Substitutions in a minibinder against fungal LSm8

The surface that this binder covered on fungal U6 snRNA-associated Sm-like protein LSm8 comprised an exposed strand edge, the adjoining sheet face, and stretches near both ends of the chain. All structures and effects described here came from computational prediction, and real binding may differ.

Target sequence: MSSLQGYIDKRVLVITADGRTILGDLKGFDQTTNVILSDSIERVYSLEEPVEEVPLGLFVVRGDNVTLVGELDGEREREMDLSTIRAEPISELKI

Starting binder, 89 residues: SIEERDEVIFIMKSPKGKFVMIVREKDSKTARKIVKLAKEYLKTKDKKIRKKIIKLAKKMIKKYAFAFAALGAPEYEVDFEAFEKEYNQ

The predicted pose of the binder on its target:
């Protein structure tokens, strides 16, 4: 999986199959897309409250749960005001 | 071989960066269609199939739209050159 190699030691956003959004520094991965994140947080979105950021520390996302991996845009992250964000949680697709 | 896989991995790119999207047949009807089309594309290299994949991938990505704000770009394209290199060794 050469496409994840470029993200090693970069801050990434991971979307899981069950709809979680997890940010962290990519420290490792394997051929089945198991990924190891350090200094990780989960962003919890809702329509009624500000985005909650839940610290997870060192966190492994199982390969069959990884749907999306992308590098965070540091400039956009610095400009983003999480307290103003309201969004529907990403729903799990169970069909 | 790609024929036996129930998933495909795409590189999506935009002016501000790229991301990896893993599409699994079990995820949805749309995902199943994408996997079928991806397999057909790798066999035929038919550029008309690219358009079908792009349309369906954008449909899937719309449900992640707010998380994508952190990735910095609303405009995404499938990197078919990267996709071919991943699977056509």
């Amino acid at each position: 999986m050469s496409s994840l190699q470029g993200y090693i030691d970069k801050r990434v956003l991971v979307i899981t199959a069950d709809g979680r959004t997890i940010l962290g520094d990519l420290k490792g991965f394997d051929q089945t897309t198991n990924v190891i994140l350090s200094d990780s947080i989960e962003r919890v979105y809702s329509l009624e409250e500000p985005v909650e950021e839940v610290p997870l520390g060192l966190f492994v996302v199982r390969g069959d749960n990884v749907t999306l991996v992308g590098e965070l845009d540091g400039e956009r992250e610095r400009e983003m005001d999480l307290s103003t964000i309201r969004a529907e949680p990403i729903s799990e697709l169970k069909i | 071989s790609i024929e036996e896989r129930d998933e495909v991995i795409f590189i999506m790119k935009s002016p501000k960066g790229k991301f990896v999207m893993i599409v699994r047949e079990k995820d949805s009807k749309t995902a199943r269609k994408i996997v079928k089309l991806a397999k057909e594309y790798l066999k035929t290299k038919d550029k008309k199939i690219r358009k079908k994949i792009i349309k369906l991938a954008k449909k899937m990505i719309k449900k992640y739209a707010f998380a994508f704000a952190a990735l910095g770009a609303p405009e995404y394209e499938v990197d078919f050159e990267a996709f071919e290199k991943e699977y056509n060794q």

The binder's second strand paired with the target's edge, with backbone hydrogen bonds from binder V20 and I22 to target V69 and T67. Its second helix lay across target I15, Y45, L68 and I90. Each step was made from the current lead, initially this design, and compared with it.

The first step was K63R, in the second helix, where the lysine grazed target I90 and L93. Predicted affinity was about the same, and the substitution was not kept. Arginine packed against target L93, apparently too small a gain to matter.

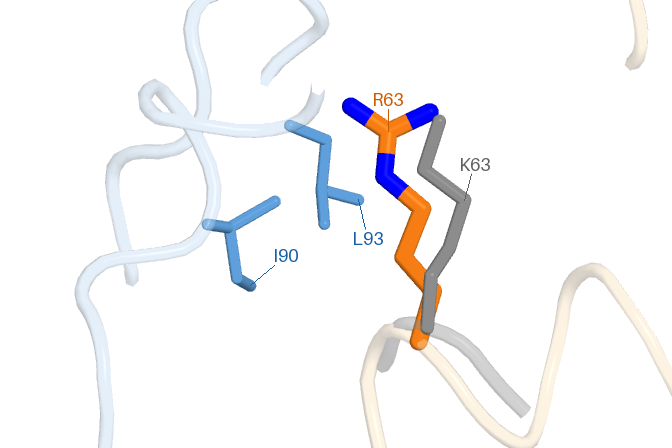
K63R near target I90 and L93, with the old side chain gray, the new one orange and target residues blue. Dashes in these pictures mark polar contacts in a single prediction; only those that persist from model to model count as bonds in the text.

Next came R24Y/Y64F. Binder R24, on the second strand, hydrogen-bonded to the backbone of target G63 and V66 and rested on target D64, while binder Y64, in the second helix, covered target I15, T67 and I90. The pair was predicted to impair binding and was dropped. The binder could not be placed reliably, leaving no new contacts to interpret.

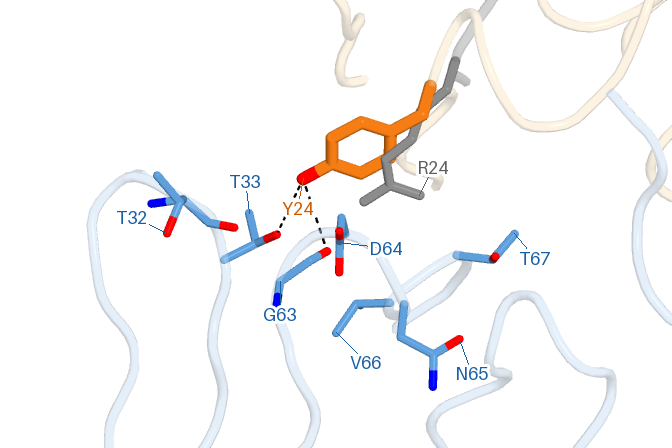
R24Y beside target T33, G63, D64 and V66.

F68L/A70Q changed the second helix, where binder F68 leaned on target L68 and binder A70 made a backbone hydrogen bond with target D73. This was predicted to improve binding and became the current lead. The leucine only brushed target L68, but the glutamine reached target L13 and M80 and hydrogen-bonded to target R43 and Y45. Binder L71 also picked up target L72. Glutamine's longer reach and polar tip plausibly suited this mixed patch, though neither substitution was tested alone.

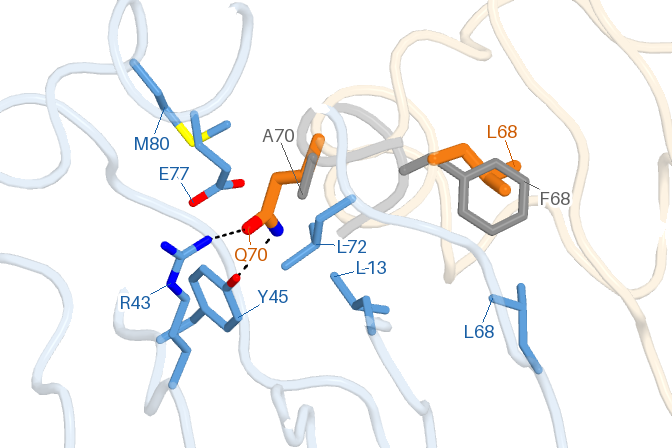
F68L/A70Q among target L13, R43, Y45, L68 and M80.

R24S shortened the arginine that bonded to the backbone of target G63 and V66. It scored below the current lead and was set aside. Serine made no lasting contact, and a new salt bridge from binder K26 to target D64 did not compensate. The side chain was probably too short to reach the backbone carbonyls.

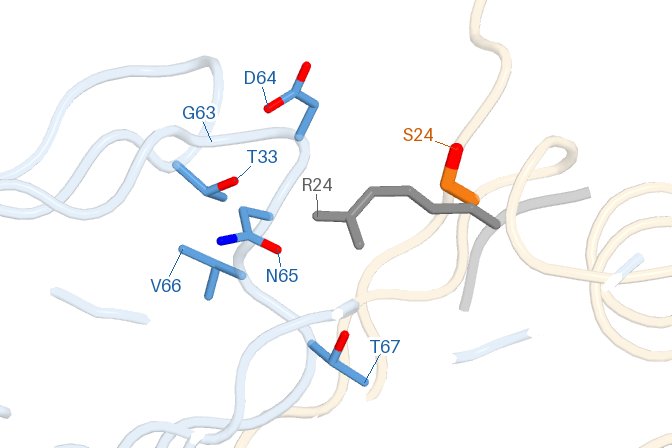
R24S with target G63, D64 and V66.

In V20I/E86F, the strand valine had sat against target S3 and Y7, and the third-helix glutamate had skimmed target M1, S2 and S3. The step was computed to be neutral, so the current lead stood. Isoleucine preserved the strand pairing and packed against target L4 and V69 instead, while phenylalanine hardly met target M1. This looked like an even exchange of contacts.

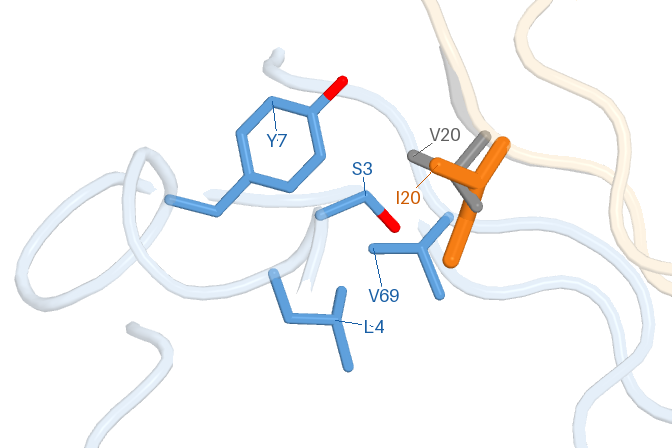
V20I among target S3, L4, Y7 and V69.

R24I/K63A replaced two donors to the target backbone, the arginine at target G63 and V66 and the lysine, which in this lead reached target S91. Predicted affinity was far lower, and the pair was discarded. Alanine touched target I95, but isoleucine found no steady partner. The binder shifted, losing the backbone bond between its V20 and target V69 and the packing of its F19 on target L68. The two long side chains may have helped hold the strand in place.

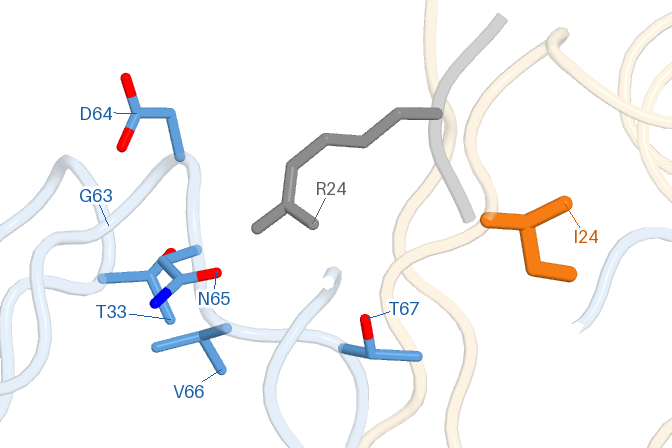
R24I near target G63, D64 and V66.

R5F/A69L altered a binder loop residue without stable target contact and a second-helix alanine at the fringe of target R76. The variant scored level with the current lead and was not adopted. Despite a few added contacts elsewhere, neither new side chain engaged the target further, presumably because both were peripheral.

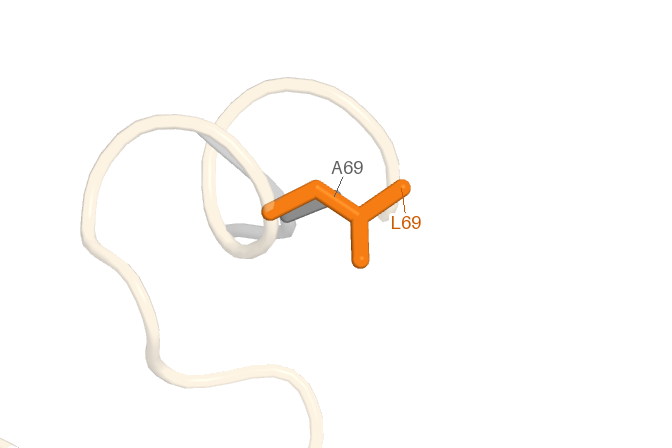
A69L, with no target residue close enough to be drawn.

A69M/E86D revisited that alanine and the glutamate lying loosely against the target's first three residues. Predicted binding was essentially unchanged, and neither was retained. Methionine still only grazed target R76, as aspartate did target S2 and S3, suggesting that little depended on either side chain.

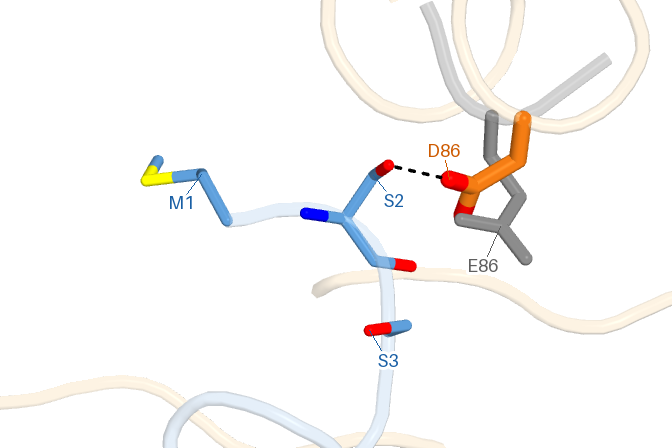
E86D beside target M1, S2 and S3.

F19D/K26N exchanged a second-strand phenylalanine packed against target L68 and a loop lysine with no consistent partner. This was computed to be strongly unfavorable and was dropped. No dependable arrangement of the complex emerged. Placing a carboxylate against a leucine was the likelier cost, although the two effects were not separated.

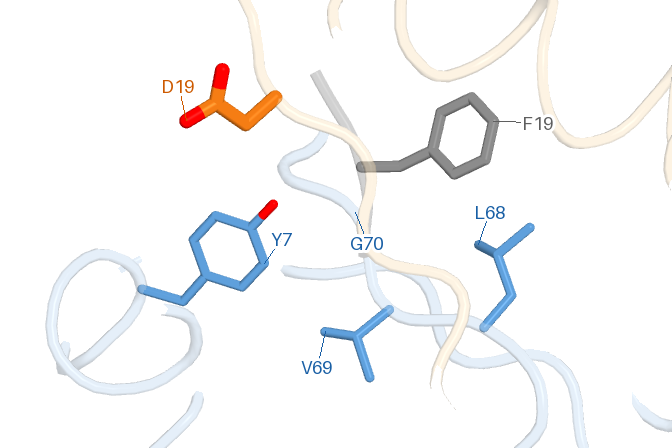
F19D with target Y7, L68, V69 and G70.

M21F/I61L followed. The strand methionine lightly touched target T67 and L68, and the second-helix isoleucine had no steady target contact. The pair scored above the current lead and replaced it. Phenylalanine settled onto target T67, and leucine just reached target L68. A snugger hydrophobic fit over the target's edge strand may have been responsible, through either substitution or both.

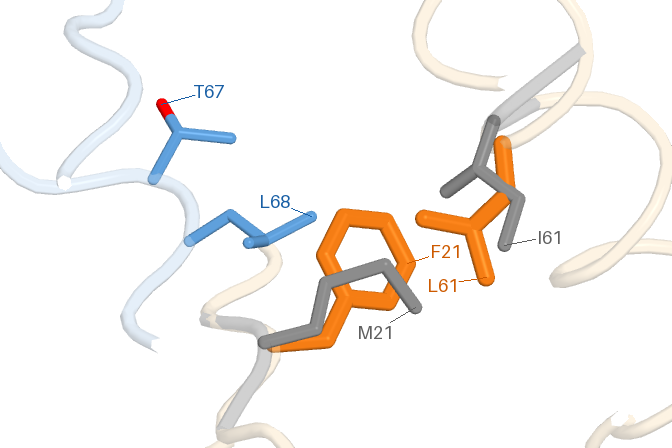
M21F/I61L near target T67 and L68.

I11P put proline into the binder's first strand, where isoleucine had packed against target S3. It was predicted to boost binding and was carried forward. Proline itself scarcely touched that serine, but binder K18 gained packing on target Y7, binder F19 gained a backbone hydrogen bond to it, and binder L68 closed onto target L68. Binder A67 lost target I15, and binder Q70 lost its bond to target R43. The benefit was probably indirect, with proline's constrained backbone letting the neighbouring strand settle differently.

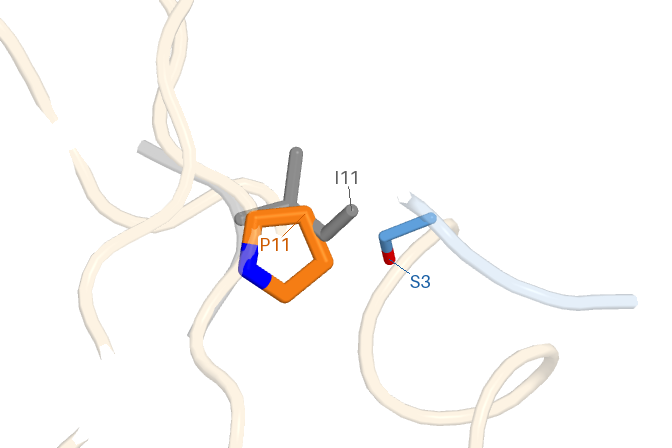
I11P beside target S3.

F21L/R24K changed the ring resting on target T67 and the arginine bonded to target G63 and V66. Predicted affinity held about steady, and the current lead stayed. Leucine made lighter contact, so the ring itself seemed dispensable. Lysine reproduced the backbone bonds and the packing on target D64, suggesting that this site needed a long, positively charged donor of either kind.

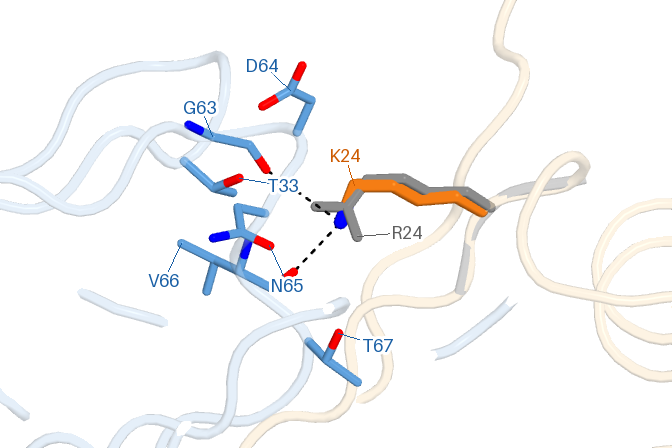
R24K with target G63, D64 and V66.

In K18I/K26S, the first lysine had lain along target Y7 from the second strand, and the second had brushed target K94 from a loop. The step was predicted to diminish binding and was not kept. Isoleucine still met the tyrosine, while serine had no lasting partner and binder V20 traded packing on target Y7 for target V69. A branched side chain may have fitted less well beside the ring, but the contacts gave no clear explanation.

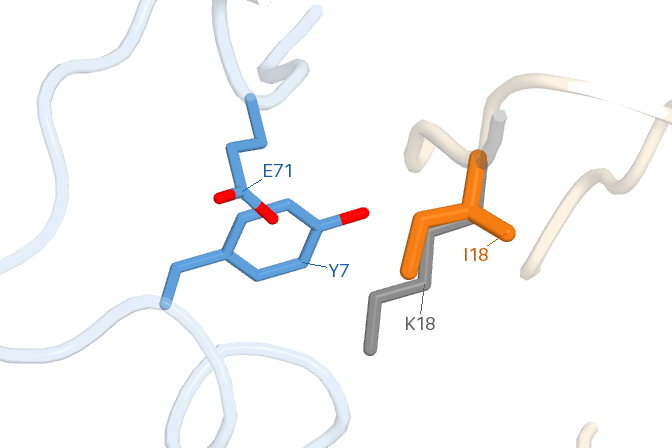
K18I near target Y7 and E71.

D27E/Q70F involved a loop aspartate against target L93 and the glutamine that bonded to target Y45 and touched target M80. It was computed to be unfavorable, leaving the current lead in place. Glutamate kept its packing and added a backbone bond to target I95. Phenylalanine contacted target L13 and M80 but could not supply the hydrogen bond, and binder K16 came close to the like charge of target R76. Either the missing bond or that repulsion could have contributed.

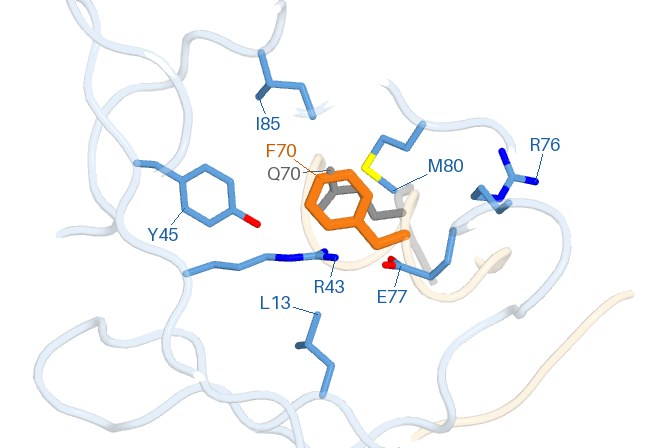
Q70F among target L13, R43, Y45, R76 and M80.

M12L/Y64F changed a first-strand methionine without steady target contact and the tyrosine covering target I15, T67 and I90. It scored far below the current lead and was rejected. Leucine remained out of contact, and phenylalanine kept the tyrosine's partners while adding target L68 and L93. Elsewhere, binder K18 and V20 lost their packing on target Y7. The hydroxyl may have helped seat the binder, since both variants lacking it fared worse, but it had no identified target partner and was never removed alone.

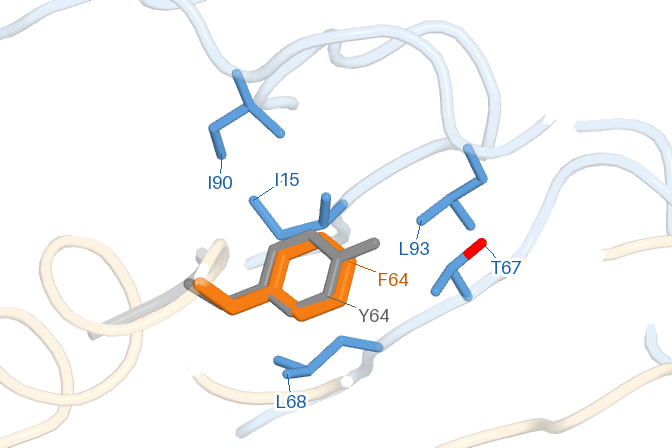
Y64F with target I15, T67, L68, I90 and L93.

K63R/A67L changed two second-helix residues, the lysine hydrogen-bonded to target S91 and an alanine that fell just short of packing on target L13 and I15. Predicted affinity was higher, and both were kept. Arginine preserved the bonds to the serine and added target L93, while leucine nestled among target I15, T21, Y45 and I90. Because K63R alone had been neutral in the starting design, filling this largely hydrophobic hollow was the likelier cause, although the background had since changed.

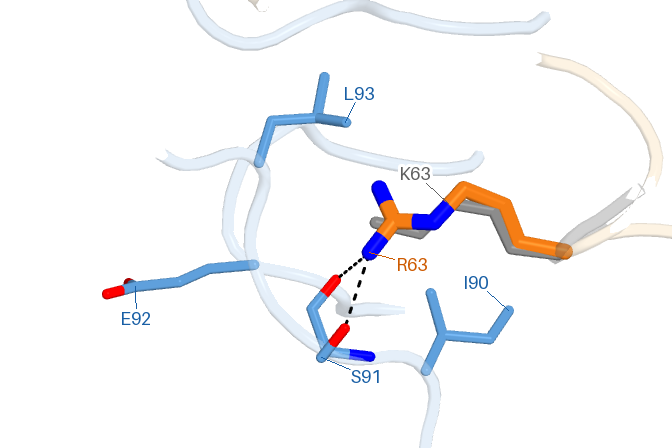
K63R beside target I90, S91, E92 and L93.

That design was the best overall. It carried I11P/M21F/I61L/K63R/A67L/F68L/A70Q and scored far above the start, with a confidently predicted interface.

Final sequence: SIEERDEVIFPMKSPKGKFVFIVREKDSKTARKIVKLAKEYLKTKDKKIRKKIIKLAKKMLKRYAFLLAQLGAPEYEVDFEAFEKEYNQ

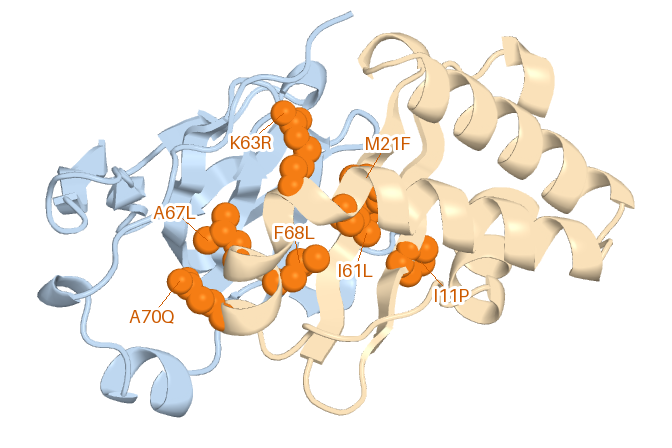
The final complex, with the target pale blue, the binder pale orange and side chains that differ from the start as orange spheres.

Taken together, the predictions favored a binder strand paired with target T67 and V69 through binder positions 22 and 20, with hydrophobic side chains from 19 through 22. At one end they favored binder K18 against target Y7, with proline at 11 in the neighbouring strand. At the other they favored arginine or lysine at 24, donating to the backbone of target G63 and V66.

On the binder's second helix, the preferred arrangement had tyrosine at 64, phenylalanine at 66 and leucine at 67 covering the patch around target I15, Y45 and I90. Leucines at 68 and 71 lay along the target's edge strand and following loop, a long basic residue at 63 reached target S91, and glutamine at 70 sat beside target M80. Several of these preferences rested on paired substitutions, and binder positions 22, 66 and 71 were never varied.

Extra bulk at binder positions 5, 69 and 86 brought no predicted benefit. The predictions argued against a short or hydrophobic residue at 24 and, with the less certain evidence of paired changes, against aspartate at 19, isoleucine at 18, and phenylalanine at 64 or 70.